# Fitting a helical minibinder to a polar protein sheet

A surface rich in serine, threonine and asparagine is content in water, so a binder must repay the hydrogen bonds it displaces. That is the problem at this site on the single-stranded DNA-binding protein of Elizabethkingia, where strands mix polar and charged side chains with scattered hydrophobic ones.

Target sequence: MNSIVSITLSGNLTKDATFKAYEDKGVINFSFAVNEPGKRQDDGTYTQKTTYCNAALWISSNEGSPLLDSLKKGKSITIFTDRMPEIDVKVEGDKTFVNRNYTVKDIAL

Starting minibinder, 80 residues: SQEAFQRAIAVIQAPGMSLFRMRRDGKISEEDAKALQRGLYRLAMAAADAEDPEYAKIQRQNIKKFFNNVGMSDEDLEEQ

Predicted complex (target, then binder):
């Protein structure tokens, strides 16, 4: 019996998307920032909590996609996925980097 | 509360994406999809407006961006 996973995330691209071709398919890779209200401050304003996410959108073409023209730094997007992200943790010196890698099932922009 | 807002927005996003897919795939008319999207938008905005004004201001912008992404222009969202 399979569990149910339904994840919808909205955010803004942190840089232009890239495309990688394989023999009979391709992948559009992009990274985006999810901004949420953080803690409420004494003056009634909110801090900002930013989470960085990576996305892979597989397509059946190895020649690119019109989406690449739209997926530029700053673009507002929404993704849907039906699976948990893969989490990579890298420690370099005293810094820890967490990558959240989503396989995108659908995108709206 | 903010938790109540997050619960409300969670139940709006999935139908919002589903209506977008159905409209794109030609399974419902553009007009019907937009009418249903308007209803979800108004519900999300009501949930945001139930919060304190500064939180509501932030989340109204997020809600608008989501519905813009799923094919609702600003004019579409303001139509009755």
């Amino acid at each position: 019996m399979n569990s149910i996973v339904s994840i919808t995330l909205s955010g803004n691209l942190t840089k232009d998307a890239t495309f990688k071709a394989y023999e009979d398919k391709g992948v559009i890779n992009f990274s985006f920032a999810v901004n949420e209200p953080g803690k409420r401050q004494d003056d009634g304003t909110y801090t900002q909590k930013t989470t960085y996410c990576n996305a892979a959108l597989w397509i059946s073409s190895n020649e690119g996609s019109p989406l690449l023209d739209s997926l530029k730094k700053g673009k507002s997007i929404t993704i849907f996925t039906d699976r948990m992200p893969e989490i990579d943790v890298k420690v370099e010196g005293d810094k820890t980097f967490v990558n959240r890698n989503y396989t995108v099932k659908d995108i709206a922009l | 509360s903010q938790e109540a807002f997050q619960r409300a927005i969670a139940v709006i996003q999935a139908p919002g994406m589903s209506l977008f897919r159905m409209r794109r795939d030609g399974k419902i008319s553009e007009e019907d999809a937009k009418a249903l999207q308007r209803g979800l938008y108004r519900l999300a905005m009501a949930a945001a407006d139930a919060e304190d004004p500064e939180y509501a201001k932030i989340q109204r912008q997020n809600i608008k961006k989501f519905f813009n992404n799923v094919g609702m222009s600003d004019e579409d969202l303001e139509e009755q």

All structures and binding outcomes here are computational estimates, and none has been measured. In each trial, a script makes substitutions in the best design so far, the baseline. Substituted residues always belong to the binder, and the partners they touch belong to the target.

## The sheet and the target's C-terminal end

What does M17A/R21N do? In helix 1, M17 rests against target D106 and A108, while R21 forms a salt bridge with D106.

Prediction: The variant ranks far lower, with no reliable binding arrangement. Losing both bulk and positive charge near D106 is a plausible cause.

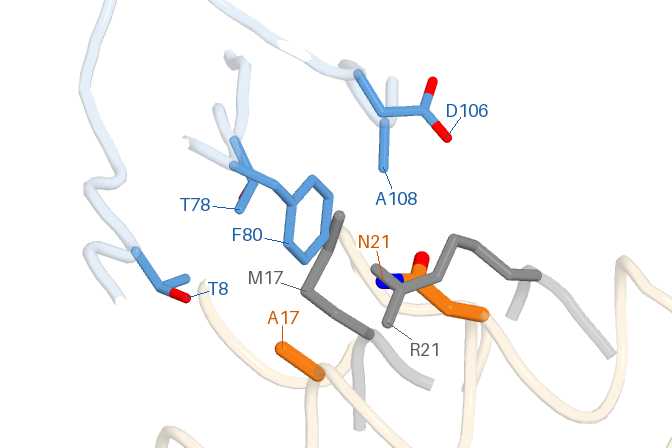
M17A/R21N near target D106 and A108, with old side chains gray, new ones orange and target residues blue. Dashes in these pictures mark polar contacts in a single prediction; only those that persist from model to model count as bonds in the text.

How does K65T/F66S fare in helix 3, where K65 grazes target S76 and F66 covers T78?

Prediction: The calculation disfavors it. T65 still grazes S76, but S66 leaves T78 and only brushes target S10, suggesting that the ring provides useful packing.

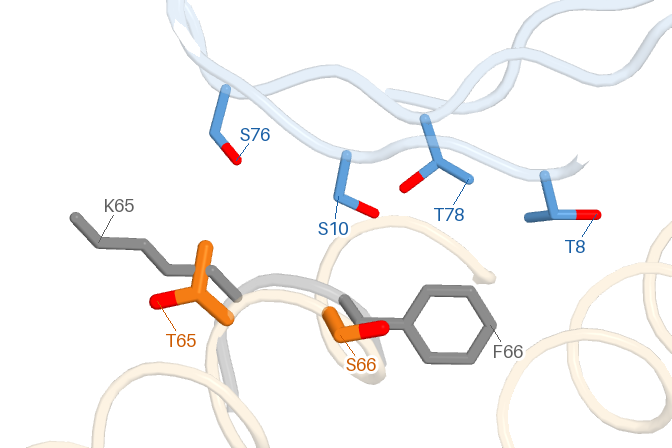
K65T/F66S beside target S10, S76 and T78.

What about F20W/N69Y? F20 touches target A108, while N69 hydrogen-bonds to S76, T78 and the backbones of I77 and L109.

Prediction: It ranks far lower, and no convincing complex emerges. The larger rings may crowd this corner, though their effects cannot be separated.

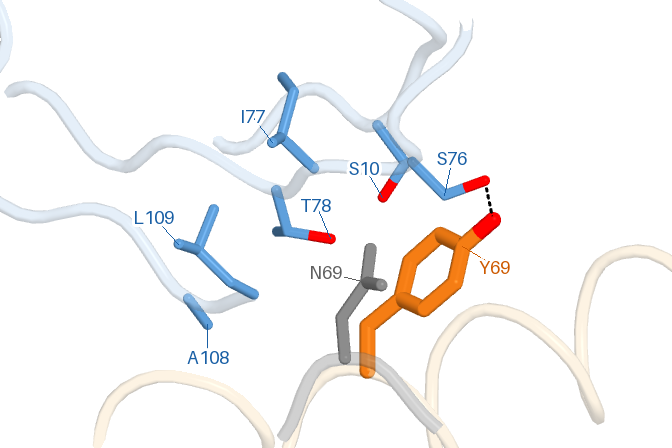
N69Y among target S76, I77, T78 and L109.

## Around the target's Y46

What follows from M17V/E54D, given that M17 meets target D106 and A108, and E54 lies against Y46?

Prediction: The pair is strongly disfavored, leaving the binder's placement uncertain. Valine may be too short to replace methionine.

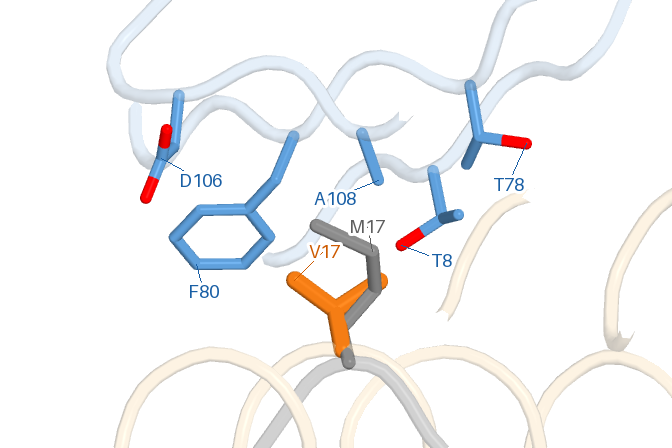
M17V near target F80, D106 and A108.

How does E54K/F66Y compare? It reverses a charge beside target Y46 and adds a hydroxyl to the ring on T78.

Prediction: It falls far below the baseline, without a dependable pose. The lysine might repel target R40, or the hydroxyl might fit poorly.

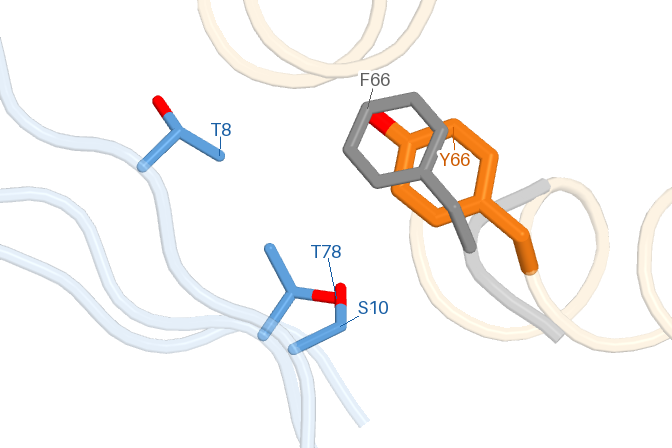
F66Y beside target T8, S10 and T78.

And D52I/E54D? Loop residue D52 makes a salt bridge with target R40 and a hydrogen bond to Y46, which E54 also touches.

Prediction: The calculation strongly disfavors it and cannot settle on a complex. One likely cost is that isoleucine's side chain can make neither polar interaction.

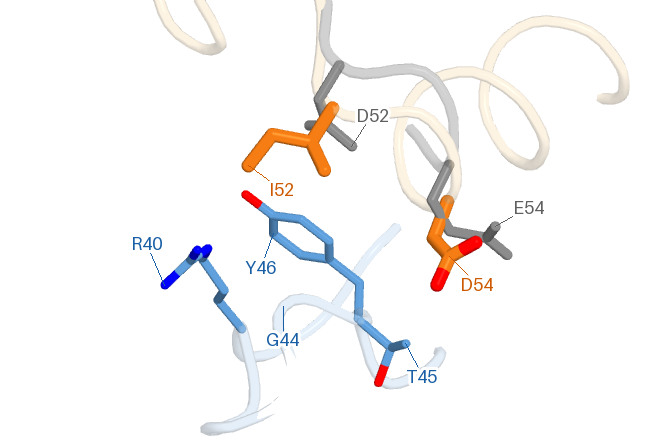
D52I/E54D near target R40 and Y46.

What happens with K27E/D52E? K27 has no lasting target contact, while D52 engages R40 and Y46.

Prediction: The rank is about the same, so the baseline stays. E52 keeps the salt bridge and hydrogen bond, suggesting that either acid serves here.

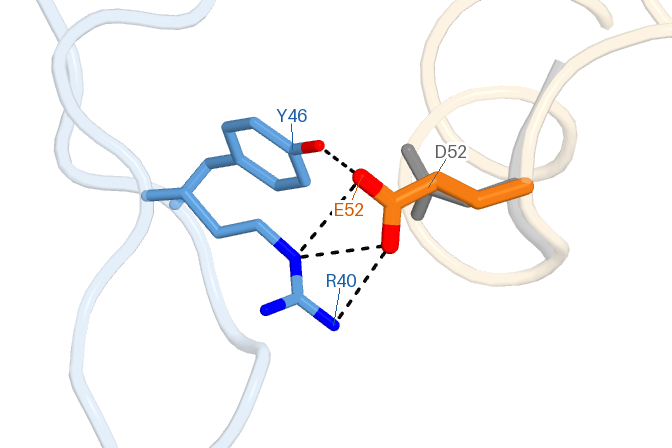
D52E with target R40 and Y46.

## Helix 1 and its neighbors on the sheet

Where does Q13F/K65Q land? Q13 leans on target T8, and K65 skims S76.

Prediction: Predicted affinity is essentially unchanged, and neither substitution is kept. Q65 hydrogen-bonds to S76, but F13 scarcely reaches T8 and binder M17 loses target A108. Gains and losses may cancel.

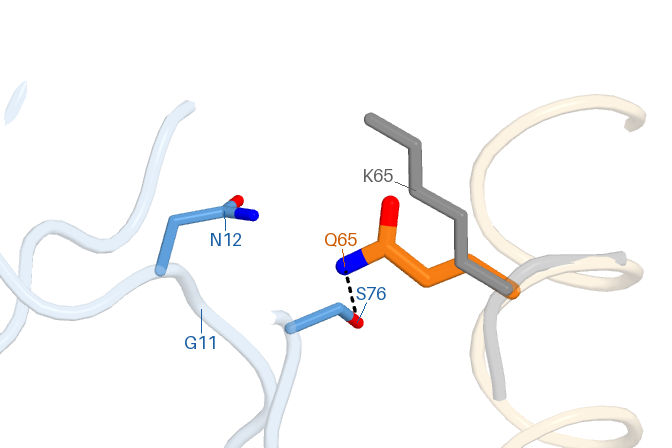
K65Q near target G11, N12 and S76.

What comes of M17F/I58F? M17 sits against target D106 and A108, and I58, in helix 3, against P37 and Y46.

Prediction: The pair ranks higher and becomes the baseline. F17 keeps methionine's partners and adds target T78, F80 and I107. F58 retains P37 and trades Y46 for E36 and Q48. Broad rings probably cover these strands more fully, though neither can claim the gain alone.

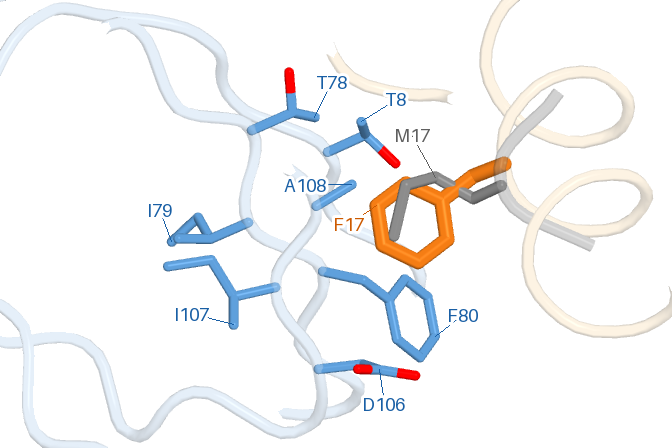
M17F among target T78, F80, D106, I107 and A108.

How does R21Y/R24A do, replacing the arginines that form salt bridges with target D106?

Prediction: It ranks far lower, with no trustworthy pose. The acidic D106 presumably needs a positive partner.

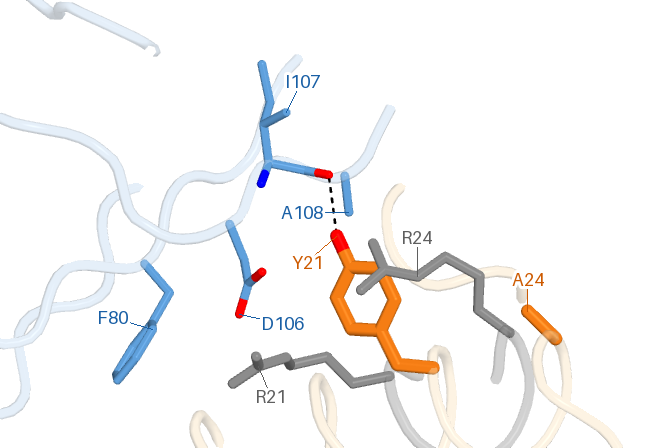
R21Y/R24A near target F80 and D106.

What about F17V/R24M? F17 spans the target patch around F80 and A108, and R24 pairs with D106.

Prediction: The calculation strongly disfavors it, and the binding geometry is unresolved. Reduced coverage and the missing charge could both contribute.

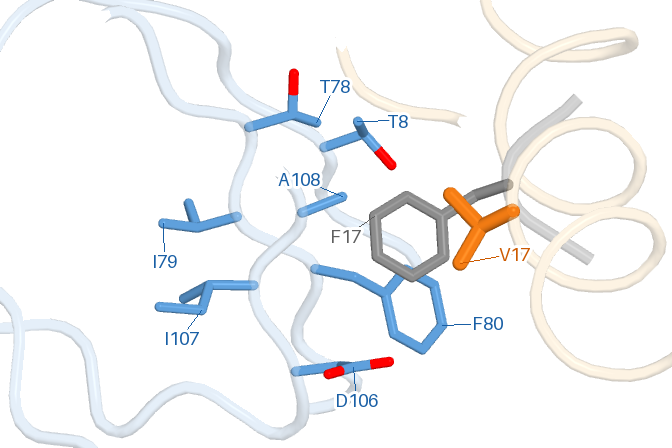
F17V facing target T78, F80, D106 and A108.

What does R21G/F58H change? R21 pairs with target D106, while F58 covers E36, P37 and Q48.

Prediction: The rank drops sharply, and the binder cannot be placed reliably. Glycine removes a charge and may loosen the helix, while histidine makes the ring more polar.

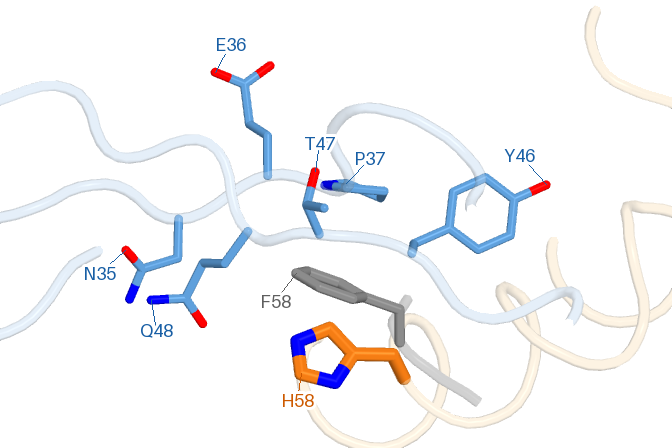
F58H, laid onto the earlier design's pose, near target E36, P37 and Q48.

And F20V/N62H? F20 rests on target A108, and N62 hydrogen-bonds to the backbone of N35.

Prediction: This variant ranks far lower and yields no clear complex. Valine may fall short of A108, and histidine may not reproduce the amide's geometry.

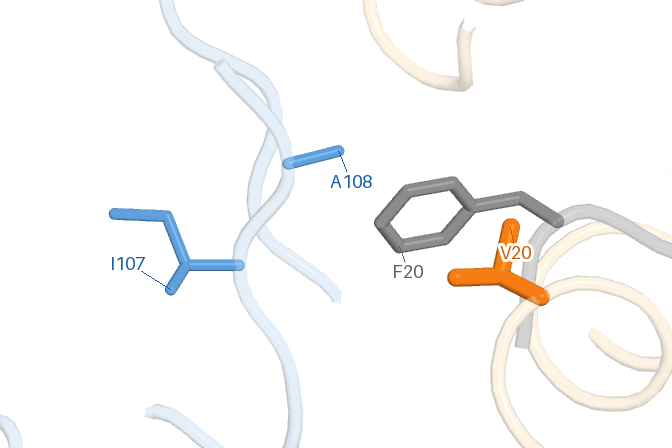
F20V beside target I107 and A108.

## Helix 3 and the surrounding strands

How does E54G/K65Q fare? E54 lies along target G44, T45 and Y46, while K65 only brushes N12 and S76.

Prediction: The calculation favors it, and both substitutions join the baseline. G54 keeps little contact, but Q65 meets target S10 and hydrogen-bonds to N12, S76 and the G11 backbone. Binder F58 and F66 also gain target N35 and T8, respectively. The amide network may explain the gain, but K65Q made no net difference alongside Q13F, so context or G54 may matter.

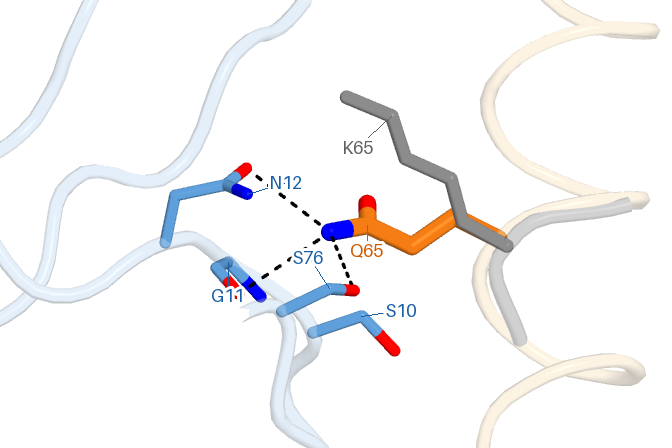
K65Q among target S10, G11, N12 and S76.

Back on helix 1, what does F17L/R24N do? F17 covers the patch around target F80, and R24 pairs with D106.

Prediction: Predicted affinity is lower. L17 retains only F80, and N24 has no stable partner, so lost packing and the lost salt bridge are both suspects.

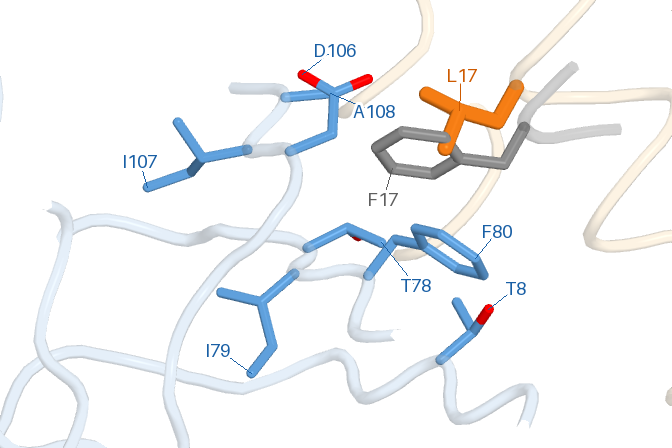
F17L near target T78, F80, D106 and A108.

Where does F58I/Q65F land? F58 contacts target N35, E36, P37 and Q48, and Q65 bonds to G11, N12 and S76.

Prediction: It ranks far lower. I58 returns to target P37 and Y46, F65 merely skims S76, and binder N62 loses its backbone bond. A phenyl ring seems a poor replacement for an amide among these polar groups.

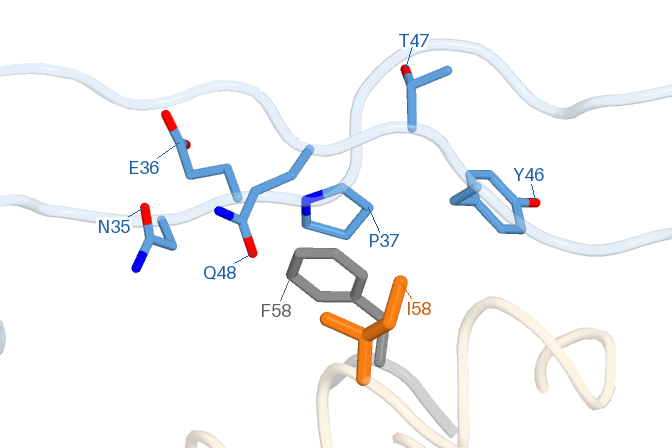
F58I beside target N35, E36, P37, Y46 and Q48.

What follows from Q13M/N62D? Q13 now only grazes target T8, while N62 bonds to the N35 backbone.

Prediction: Predicted affinity is much lower. M13 settles against T8, but D62 loses the backbone bond, and binder Q65 loses target S10 and G11. Aspartate lacks asparagine's side-chain hydrogen-bond donor, which may be the problem.

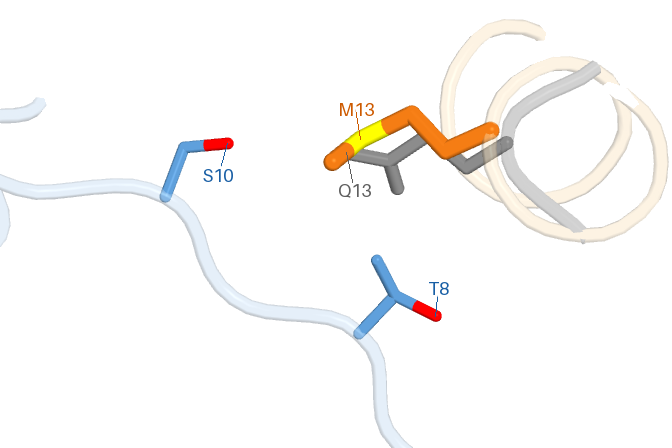
Q13M near target T8 and S10.

How does N62Y/Q65H compare? N62 bonds to target N35, and Q65 to G11, N12 and S76.

Prediction: It is strongly disfavored. Y62 lies against target S10, H65 hardly reaches S76, and those hydrogen bonds disappear. Rings apparently cannot position their polar groups as the amides do.

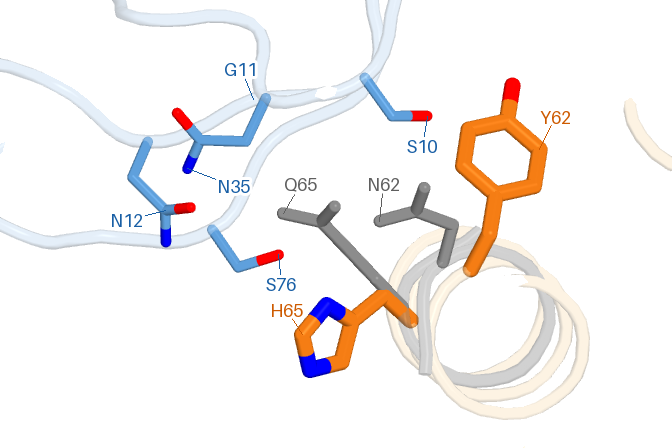
N62Y/Q65H among target S10, G11, N12, N35 and S76.

What about F66R/N69T? F66 covers target T8 and T78, while N69 bonds to S76, I77, T78 and L109.

Prediction: The pair ranks lower. R66 hydrogen-bonds to target T8 and S10 but leaves T78. T69 keeps the bonds to T78 and L109 while losing those to S76 and I77. The new bonds probably do not repay the losses.

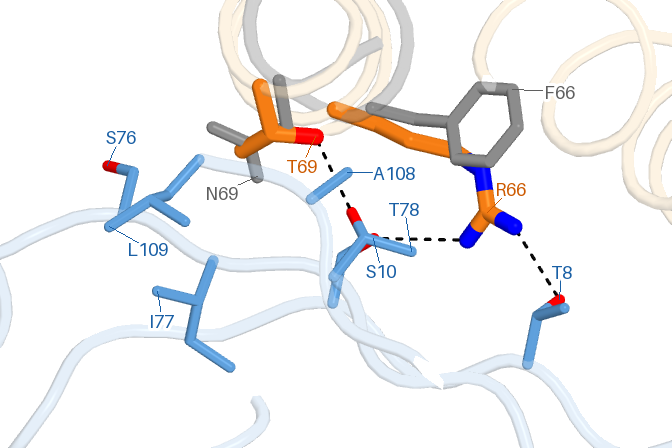
F66R/N69T near target T8, S10, S76, T78 and L109.

## What this target wants

The best design carries M17F/E54G/I58F/K65Q and ranks far above the start, with a confidently predicted interface.

Final sequence: SQEAFQRAIAVIQAPGFSLFRMRRDGKISEEDAKALQRGLYRLAMAAADAEDPGYAKFQRQNIKQFFNNVGMSDEDLEEQ

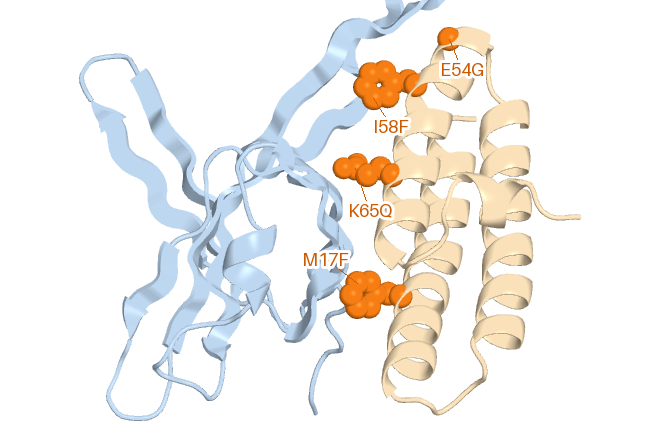
The final complex, with the target pale blue, the binder pale orange and side chains that differ from the start as orange spheres.

The predictions favor broad hydrophobic rings on the binder: F17 over the target's F80 patch, F20 on A108, F58 and Y55 around P37, and F66 across T8 and T78. They also favor complementary charges, with binder R21 and R24 facing target D106, and an acid at binder position 52 facing target R40 and Y46.

Along helix 3, they favor amides that satisfy the target's polar groups: N62 for the N35 backbone, Q65 for G11, N12 and S76, and N69 for the S76 to T78 stretch. Binder position 54 can do without a side chain, at least alongside Q65.

Because substitutions come in pairs, individual preferences remain inferences. Still, the predictions argue against small side chains at binder position 17, neutralizing the arginines, making the interface phenylalanines more polar, and replacing those amides with rings or, at position 62, an acid.